Designing a minibinder against a WbuC family cupin

The binder covers a surface of this Campylobacter fetus cupin fold metalloprotein made up of a loop near the N-terminus, the end of a helix with the turn that follows it, and a pocket lined by β-strands. In the 91-residue starting design, helices 3 and 4 lie against the outside of the target, and a C-terminal tail runs into the pocket. All structures here are predictions, and effects on binding are computed from their interfaces rather than measured.

Target sequence: MKDFINFKRDQKALTPSFFSGDSGIINKEDIENLKIYAKNNKTTARLNLFSSSDDILQYMLICHPYKKDIKCKKFKNQASIYTIIEGEIEFNLYDDDLNLEKSFILGKYNFSIRIPKNKFYKFIMKSDLAVFIEMRNGPYTKEHKVELSW

Starting binder: GLEKYREEVIEAAKYLGDEVKAIVELQLEVIDAGEVTDAQAEQLMVYLEQLWGFAGKTKNPVAEAAYIQLREVIQDLLYKLDPEYFDYGSD

The two are predicted to dock like this:
């Protein structure tokens, strides 16, 4: 089902992802339709304001329609920014010895967090649904992500 | 190592019916081989779409979780075994 003006489904993306191409706009209807899609299919889904893995600007508007266990990870040579739109997300940042260093909740008080490159962090949903933006400098490669078992 | 996925697929299948039989068989075939052909990857993507539909329609929370588990195994297998399949998000 095609619910998003100016976005195209990418059949090679393993999570349902809809790409704007070279230009695009996310409006309120797009956000609501993303939430409906994610809830109806009980899956994470994304609106991506970029065209390919080679883009230097990676910007994703994401809906998690249920609490998901997301592993602790870091991105080599890439910084990330998360901005909350709906719901609450706890970010736990870890030092190089994997001890908890800082903890923040995005939601009512904090709206955005920047996570430096090479910093381990864990994303924890504190609400039953979250809508948020994830940004990362491109290009995308699988080798940038280092993921832990927890 | 793909043995953890075999355990996950077999466990999820216990809670589901004949509608996932072909899906489970292909997942186990790919797990056993440790590789995926282009035709198998395309078929796994078709099954992934079906599993999204099954999870969305069921009112049984045990079946819902099992469908999601089968989806996640497909996603992990394709991510690991086929460079053409990707996931930009960290989630």
């Amino acid at each position: 089902m095609k619910d998003f003006i100016n976005f195209k489904r990418d059949q090679k993306a393993l999570t349902p992802s809809f790409f704007s191409g070279d230009s695009g706009i996310i409006n309120k209807e797009d956000i609501e339709n993303l939430k409906i899609y994610a809830k109806n299919n009980k899956t994470t889904a994304r609106l991506n304001l970029f065209s390919s893995s080679d883009d230097i600007l990676q910007y994703m508007l994401i809906c998690h329609p249920y609490k998901k266990d997301i592993k602790c990870k870091k991105f080599k040579n890439q910084a990330s920014i998360y901005t909350i739109i709906e719901g609450e997300i706890e970010f736990n940042l870890y030092d190089d010895d994997l001890n908890l260093e800082k903890s923040f909740i995005l939601g009512k008080y904090n709206f955005s967090i920047r996570i430096p490159k090479n910093k381990f962090y864990k994303f924890i949903m504190k609400s039953d649904l979250a809508v948020f933006i994830e940004m990362r400098n491109g290009p995308y490669t699988k080798e940038h992500k280092v993921e832990l078992s927890w | 190592g793909l043995e953890k996925y075999r355990e996950e697929v077999i466990e999820a299948a216990k809670y589901l019916g004949d509608e996932v039989k072909a899906i489970v068989e292909l997942q186990l075939e790919v797990i056993d081989a440790g590789e995926v052909t282009d035709a198998q990857a395309e078929q796994l993507m078709v099954y992934l779409e079906q599993l999204w539909g099954f999870a969305g329609k069921t009112k049984n929370p045990v079946a819902e979780a099992a469908y999601i588990q089968l989806r996640e195994v497909i996603q992990d297998l394709l991510y690991k075994l086929d460079p053409e399949y990707f996931d930009y998000g960290s989630d």

Each round makes its swaps in the template, the best binder so far.

Round 1. Phe86Tyr adds a hydroxyl to a tail residue that rests against the target's Asp10, Lys12, Ala13 and Tyr140 and pairs its backbone with Lys12 and Leu14. Predicted binding is much weaker, and the template stays. The pose shifts: Tyr86 now lies against Lys12 and Leu14, and the backbone pairing passes to the binder's Asp87. The hydroxyl probably fits poorly where the ring sat, pushing the tail out of register.

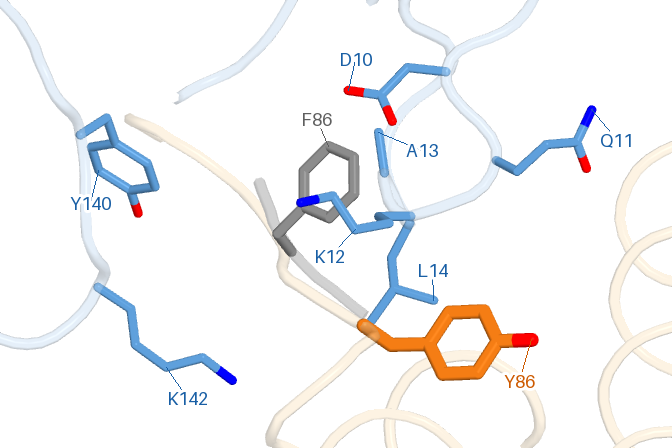
Phe86Tyr near the target's Lys12, Leu14 and Tyr140, with the old side chain gray, the new one orange and target residues blue. The close-ups each come from a single predicted structure, whose polar contacts are dashed; the text counts only contacts that most of the models share.

Round 2. Ala55Tyr puts a large ring on helix 3, where alanine makes a backbone hydrogen bond to the target's Lys42. The variant ranks lower and is dropped. Tyr55 leans on the target's Asn41 and Lys42, but the backbone bond is gone, and the distant tail loses hydrogen bonds to target Lys73 and His64. The ring may keep the helix from settling closely against the turn.

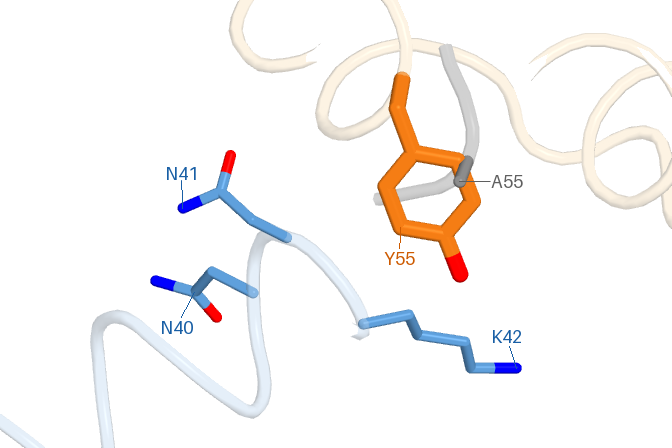
Ala55Tyr beside the target's Asn40, Asn41 and Lys42.

Round 3. Trp52Phe shrinks an aromatic residue of helix 3 that sits against the target's Arg9, Pro16, Asn41 and Thr43. It comes out ahead in the prediction and becomes the template. Phe52 gives up Arg9 but keeps the rest, while the binder's Asp91 trades hydrogen bonds with target His64 and Lys68 for one with Thr44 and a salt bridge to Lys68. A single ring seems to fit this patch more comfortably than the indole.

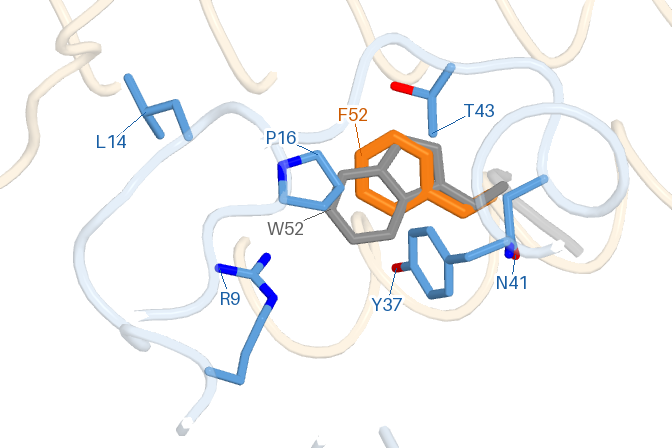
Trp52Phe among the target's Arg9, Pro16, Asn41 and Thr43.

Round 4. Ser90Arg replaces a small residue in the pocket that hydrogen-bonds to the target's Lys73, Tyr82 and Glu134 and touches Phe75. The swap is predicted to be harmful, so serine stays. Arg90 lies against target Ser53 and Tyr140 instead, abandoning all of serine's partners. It is probably too long for that polar niche, even with a glutamate there to attract it.

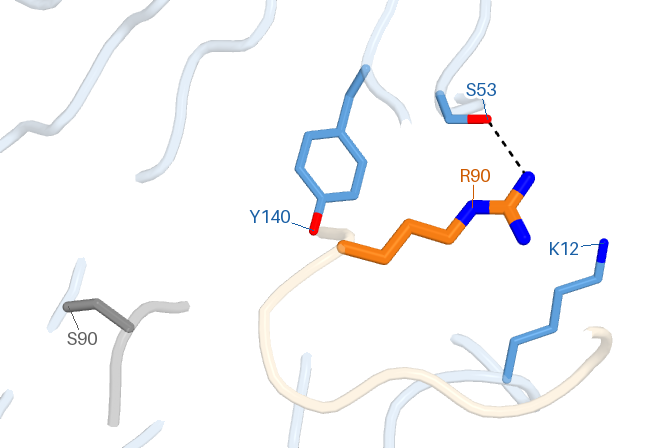
Ser90Arg near the target's Lys12, Ser53 and Tyr140, with the old binder laid onto the new pose.

Round 5. Tyr79Trp+Glu84Ala alters a helix 4 tyrosine that lies on the target's Leu14 and Lys142, and a tail glutamate that forms a salt bridge with target Lys12. This design is far less likely to bind, by the model, and is set aside. Trp79 retains only Lys142, Ala84 merely grazes that lysine, and the binder's Tyr85 slips off Leu14. Either the bigger ring or the missing charge pair could unsettle the start of the tail.

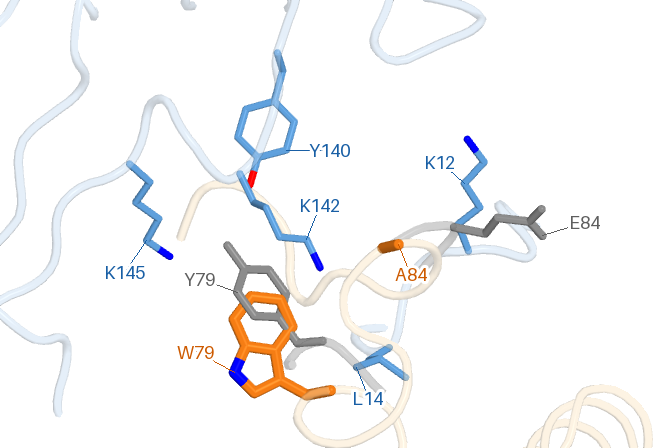
Tyr79Trp+Glu84Ala near the target's Lys12, Leu14 and Lys142.

Round 6. Ala55Gln+Tyr79Trp changes the alanine bonded through its backbone to the target's Lys42, along with the tyrosine on target Leu14 and Lys142. The pair ranks lower, leaving the template unchanged. Gln55 bonds to the backbone of target Asn41 instead, and this time Trp79 keeps the tyrosine's contacts. Deeper in, the binder's Tyr88 exchanges target Phe19 for Ala13 and Met60. Neither swap can be blamed individually.

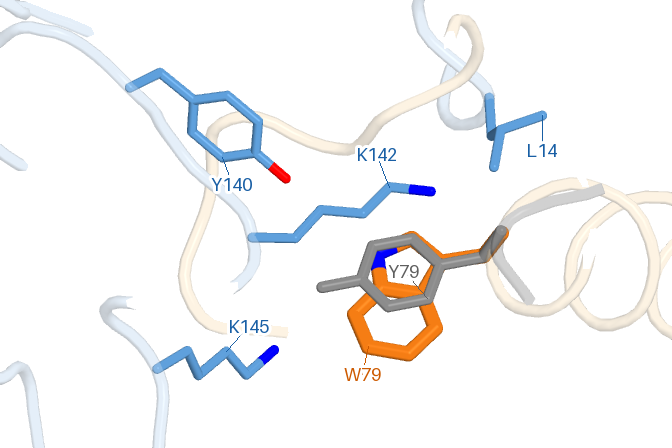
Tyr79Trp beside the target's Leu14, Tyr140, Lys142 and Lys145.

Round 7. Tyr79Glu, by itself, puts an acid in place of the ring that rests on the target's Leu14 and Lys142 and makes a backbone hydrogen bond to the latter. Predicted binding is weaker, and tyrosine is kept. Glu79 has the same partners but forms no salt bridge with the lysine, and the binder's Asp91 loses its bridge to target Lys68. The local contacts explain little, though a carboxylate is plausibly poorer cover for a leucine.

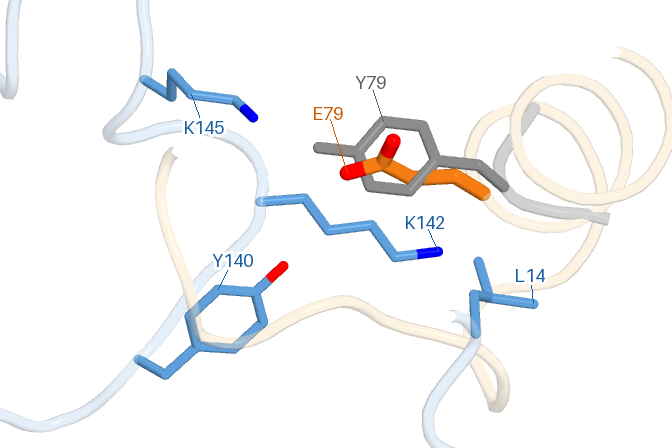
Tyr79Glu beside the target's Leu14, Lys142 and Lys145.

Round 8. Phe52Ile+Arg71Tyr replaces the ring on the target's Pro16, Asn41 and Thr43, plus a helix 4 arginine that touches Thr43 and bonds to the backbone of Asn41 and Lys42. The variant comes out far behind in the prediction and is discarded. Ile52 reaches the same residues as the ring, while Tyr71 keeps Lys42 and Thr43 but not Asn41. The binder's Glu64 also loses its salt bridge to Lys42. The two new shapes may together sit badly against the turn.

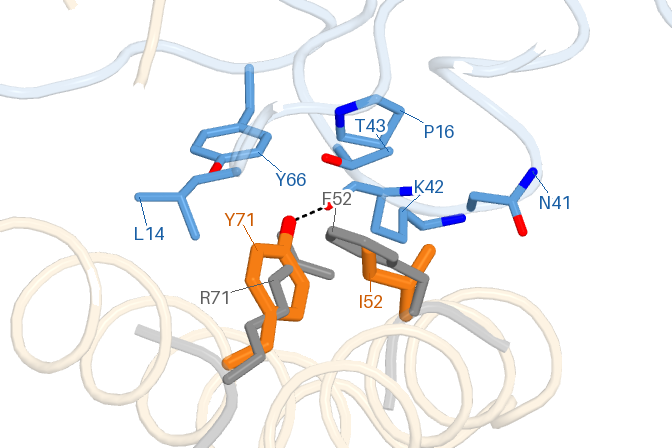
Phe52Ile+Arg71Tyr around the target's Pro16, Asn41, Lys42 and Thr43.

Round 9. Tyr88Lys removes a tail ring nestled among the target's Phe19, Phe50, Ser53 and Tyr140, with a hydrogen bond to the Ser53 backbone. The swap is predicted to be very harmful and is not kept. Lys88 leaves that cluster, touching target Leu14 and making a backbone bond to Arg46, and the binder's Glu84 loses its salt bridge to target Lys12. The aromatic cluster probably anchors the tail, and a flexible, charged chain cannot stand in for the ring.

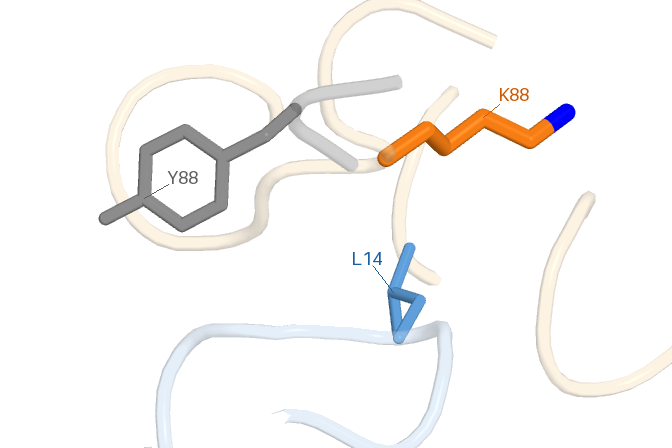
Tyr88Lys near the target's Leu14, with the old binder laid onto the new pose.

Round 10. Phe52Val+Tyr88Glu takes away both the ring on the target's Pro16, Asn41 and Thr43 and the ring among its Phe19, Phe50 and Tyr140. The design ranks far lower, and the template stands. The model cannot place this binder reliably, so there are no new contacts to interpret. A charge at 88 could be enough, given round 9, but valine may contribute too.

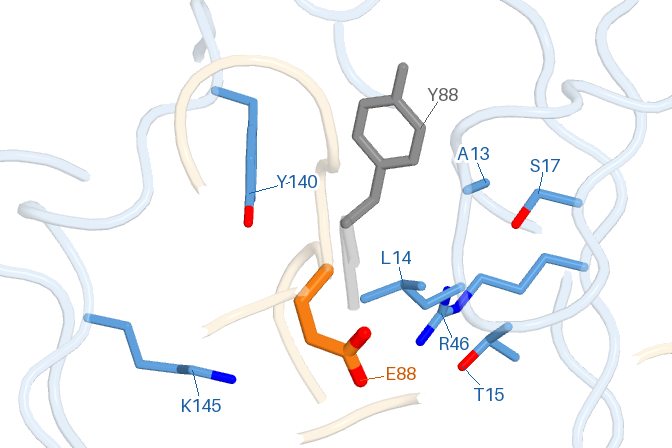
Tyr88Glu near the target's Leu14, Thr15, Arg46 and Tyr140, with the variant laid onto the earlier design's pose.

Round 11. Phe86Lys returns to the tail residue that touches the target's Asp10, Lys12, Ala13 and Tyr140 and pairs with the backbone of Lys12 and Leu14. Predicted binding is stronger, and this is the new template. Lys86 preserves the backbone pairing and lays its side chain against target Ser53 and Tyr140. Taken with round 1, this suggests that register matters more here than an aromatic ring, and that lysine can bend into available space where tyrosine cannot.

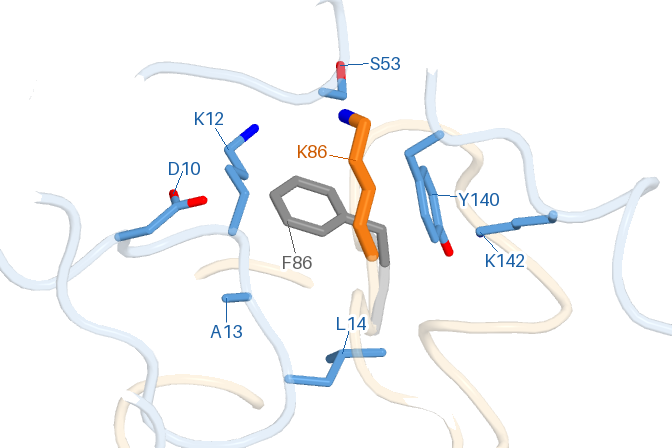
Phe86Lys among the target's Lys12, Leu14, Ser53 and Tyr140.

Round 12. Ile10Glu changes a helix 1 residue with no consistent contact with the target. The swap is predicted to be harmless but no real help, and is not carried forward. Glu10 makes no lasting contact either, as expected so far from the interface. The binder's Asp91 picks up a hydrogen bond to target Thr44, with no evident benefit.

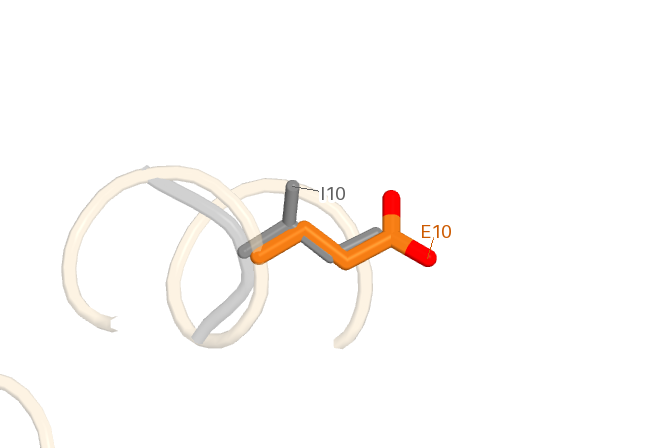
Ile10Glu, with no target residue close enough to be drawn.

Round 13. Phe52Ala+Glu64Asn trims the ring on the target's Pro16, Asn41 and Thr43 and neutralizes the helix 4 glutamate paired with target Lys42. The model makes this variant much less likely to bind, so both swaps are dropped. Ala52 reaches only Asn41, and Asn64 offers Lys42 a hydrogen bond in place of the salt bridge. Lost packing and lost charge attraction could both contribute.

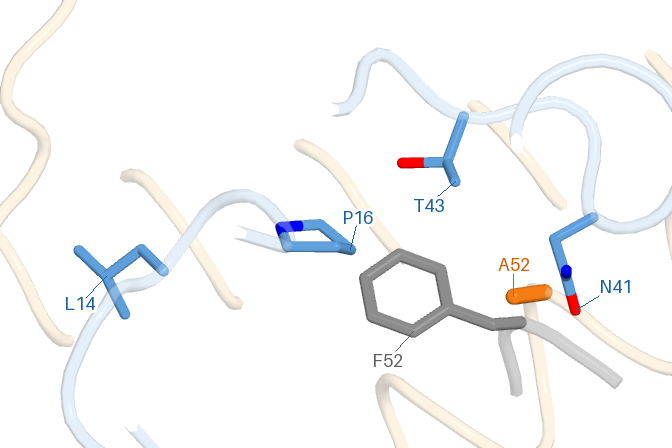
Phe52Ala near the target's Pro16, Asn41 and Thr43.

Round 14. Arg71Ser+Glu72Leu changes neighbors on helix 4: the arginine touches the target's Thr43 and bonds to the backbone of Asn41 and Lys42, while the glutamate has no regular partner. The pair ranks higher and both swaps enter the template. Ser71 makes no persistent contact, and Leu72 just brushes target Tyr66 and Lys68, but the binder's Ala55 and Ile68 now press against target Lys42. Losing the long arginine may let the helices settle around that lysine, although the leucine could equally be responsible.

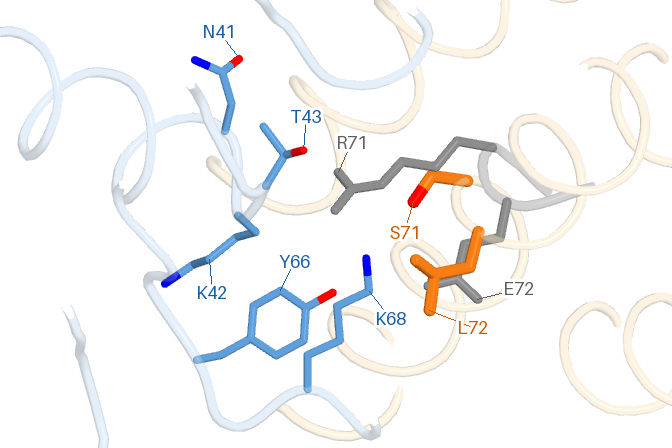
Arg71Ser+Glu72Leu facing the target's Asn41, Lys42, Thr43, Tyr66 and Lys68.

Round 15. Gly56Ala adds a methyl group to helix 3 where glycine only skims the target's Asn40 and Lys42. Predicted binding is far weaker, and glycine remains. Ala56 touches the same residues just as lightly, so the contacts do not explain the drop. There may be no room for a side chain at this close approach.

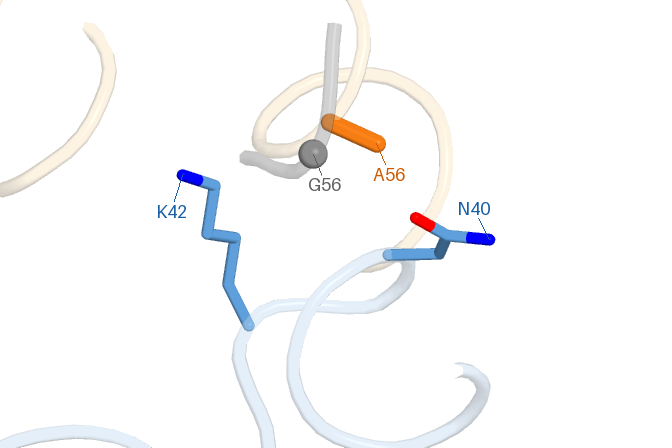
Gly56Ala beside the target's Asn40 and Lys42.

Round 16. Glu49Lys+Ala55Ser reverses a helix 3 charge paired with the target's Arg9 and adds a hydroxyl to the alanine against target Lys42. This design comes out behind in the prediction and is left aside. Lys49 hydrogen-bonds to target Gln11 but sits near the like charge of Arg9. Ser55 stays on Lys42 and bonds to the Asn41 backbone. Repulsion is the likelier cause, though the swaps are not tested separately.

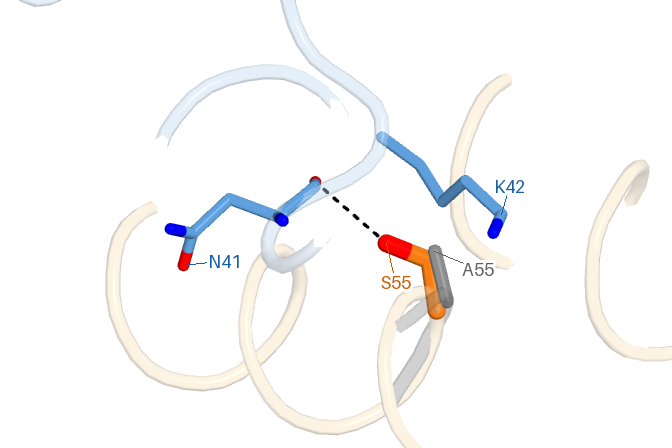
Ala55Ser beside the target's Asn41 and Lys42.

Round 17. Leu48Phe+Ser90Phe puts rings in place of a helix 3 leucine that grazes the target's Leu14 and the serine bonded to target Lys73, Tyr82 and Glu134. The variant ranks much lower, and the template is retained. No dependable pose emerges. Crowding at 90 would agree with round 4, but Phe48 cannot be ruled out.

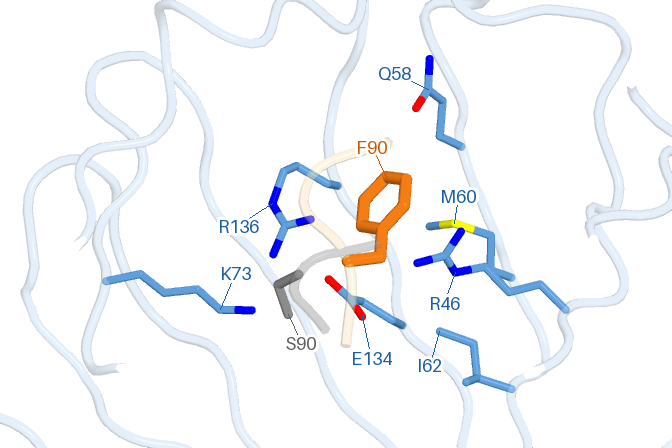
Ser90Phe among the target's Arg46, Met60, Lys73 and Glu134.

Round 18. Asp91Phe replaces the binder's C-terminal residue, which forms a salt bridge with the target's Arg46, touches His64, bonds through its backbone to Lys68 and lies near the like charge of Glu134. Predicted binding is about the same, so aspartate stays. Phe91 settles against target His64, Ile70, Phe123 and Phe132, with a backbone bond to Arg46. Hydrophobic packing and relief from repulsion seem to offset the lost salt bridge.

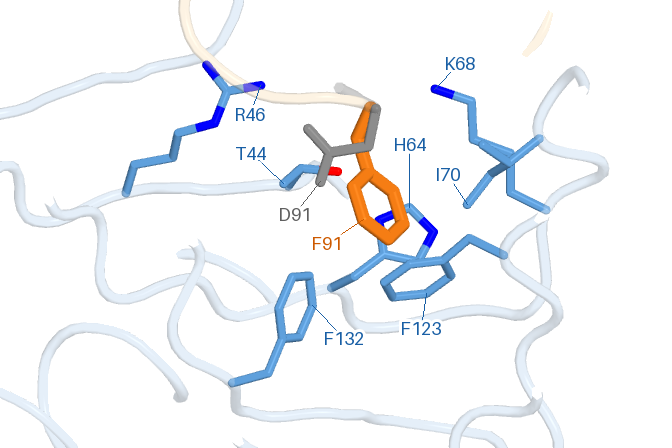
Asp91Phe among the target's Arg46, His64, Ile70, Phe123 and Phe132.

The best design is the template from round 14, carrying Trp52Phe+Arg71Ser+Glu72Leu+Phe86Lys. It ranks far higher than the start, and its interface is predicted with confidence.

Final binder: GLEKYREEVIEAAKYLGDEVKAIVELQLEVIDAGEVTDAQAEQLMVYLEQLFGFAGKTKNPVAEAAYIQLSLVIQDLLYKLDPEYKDYGSD

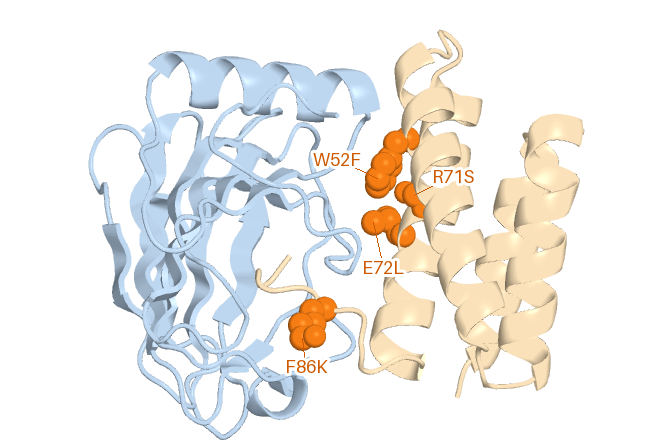
The whole final complex, with the target pale blue, the binder pale orange and side chains that differ from the start as orange spheres.

The predictions favor a binder whose tail stays in register with the target's Lys12 and Leu14, with lysine at 86 preferred to either aromatic residue tried. They favor tyrosine at 88 for the cluster of target Phe19, Phe50 and Tyr140, and a small, polar serine at 90 for the niche by Tyr82 and Glu134. Position 91 accepts an acid or a ring. The binder's Glu84 and Asp87 pair with target Lys12 and Arg46, while its Gln75, Leu78, Tyr79 and Tyr85 cover target Leu14.

On the helices, the predictions favor phenylalanine at 52 against the target's Pro16 and Thr43, tiny residues at 55 and 56, and serine at 71 together with leucine at 72. Acids at 49 and 64 complement target Arg9 and Lys42, though these, like Glu84, are changed only alongside other swaps. The changes to avoid, by the model, are added bulk at 55, 56 or 90, tyrosine at 86, and a charge in place of the rings at 79 or 88.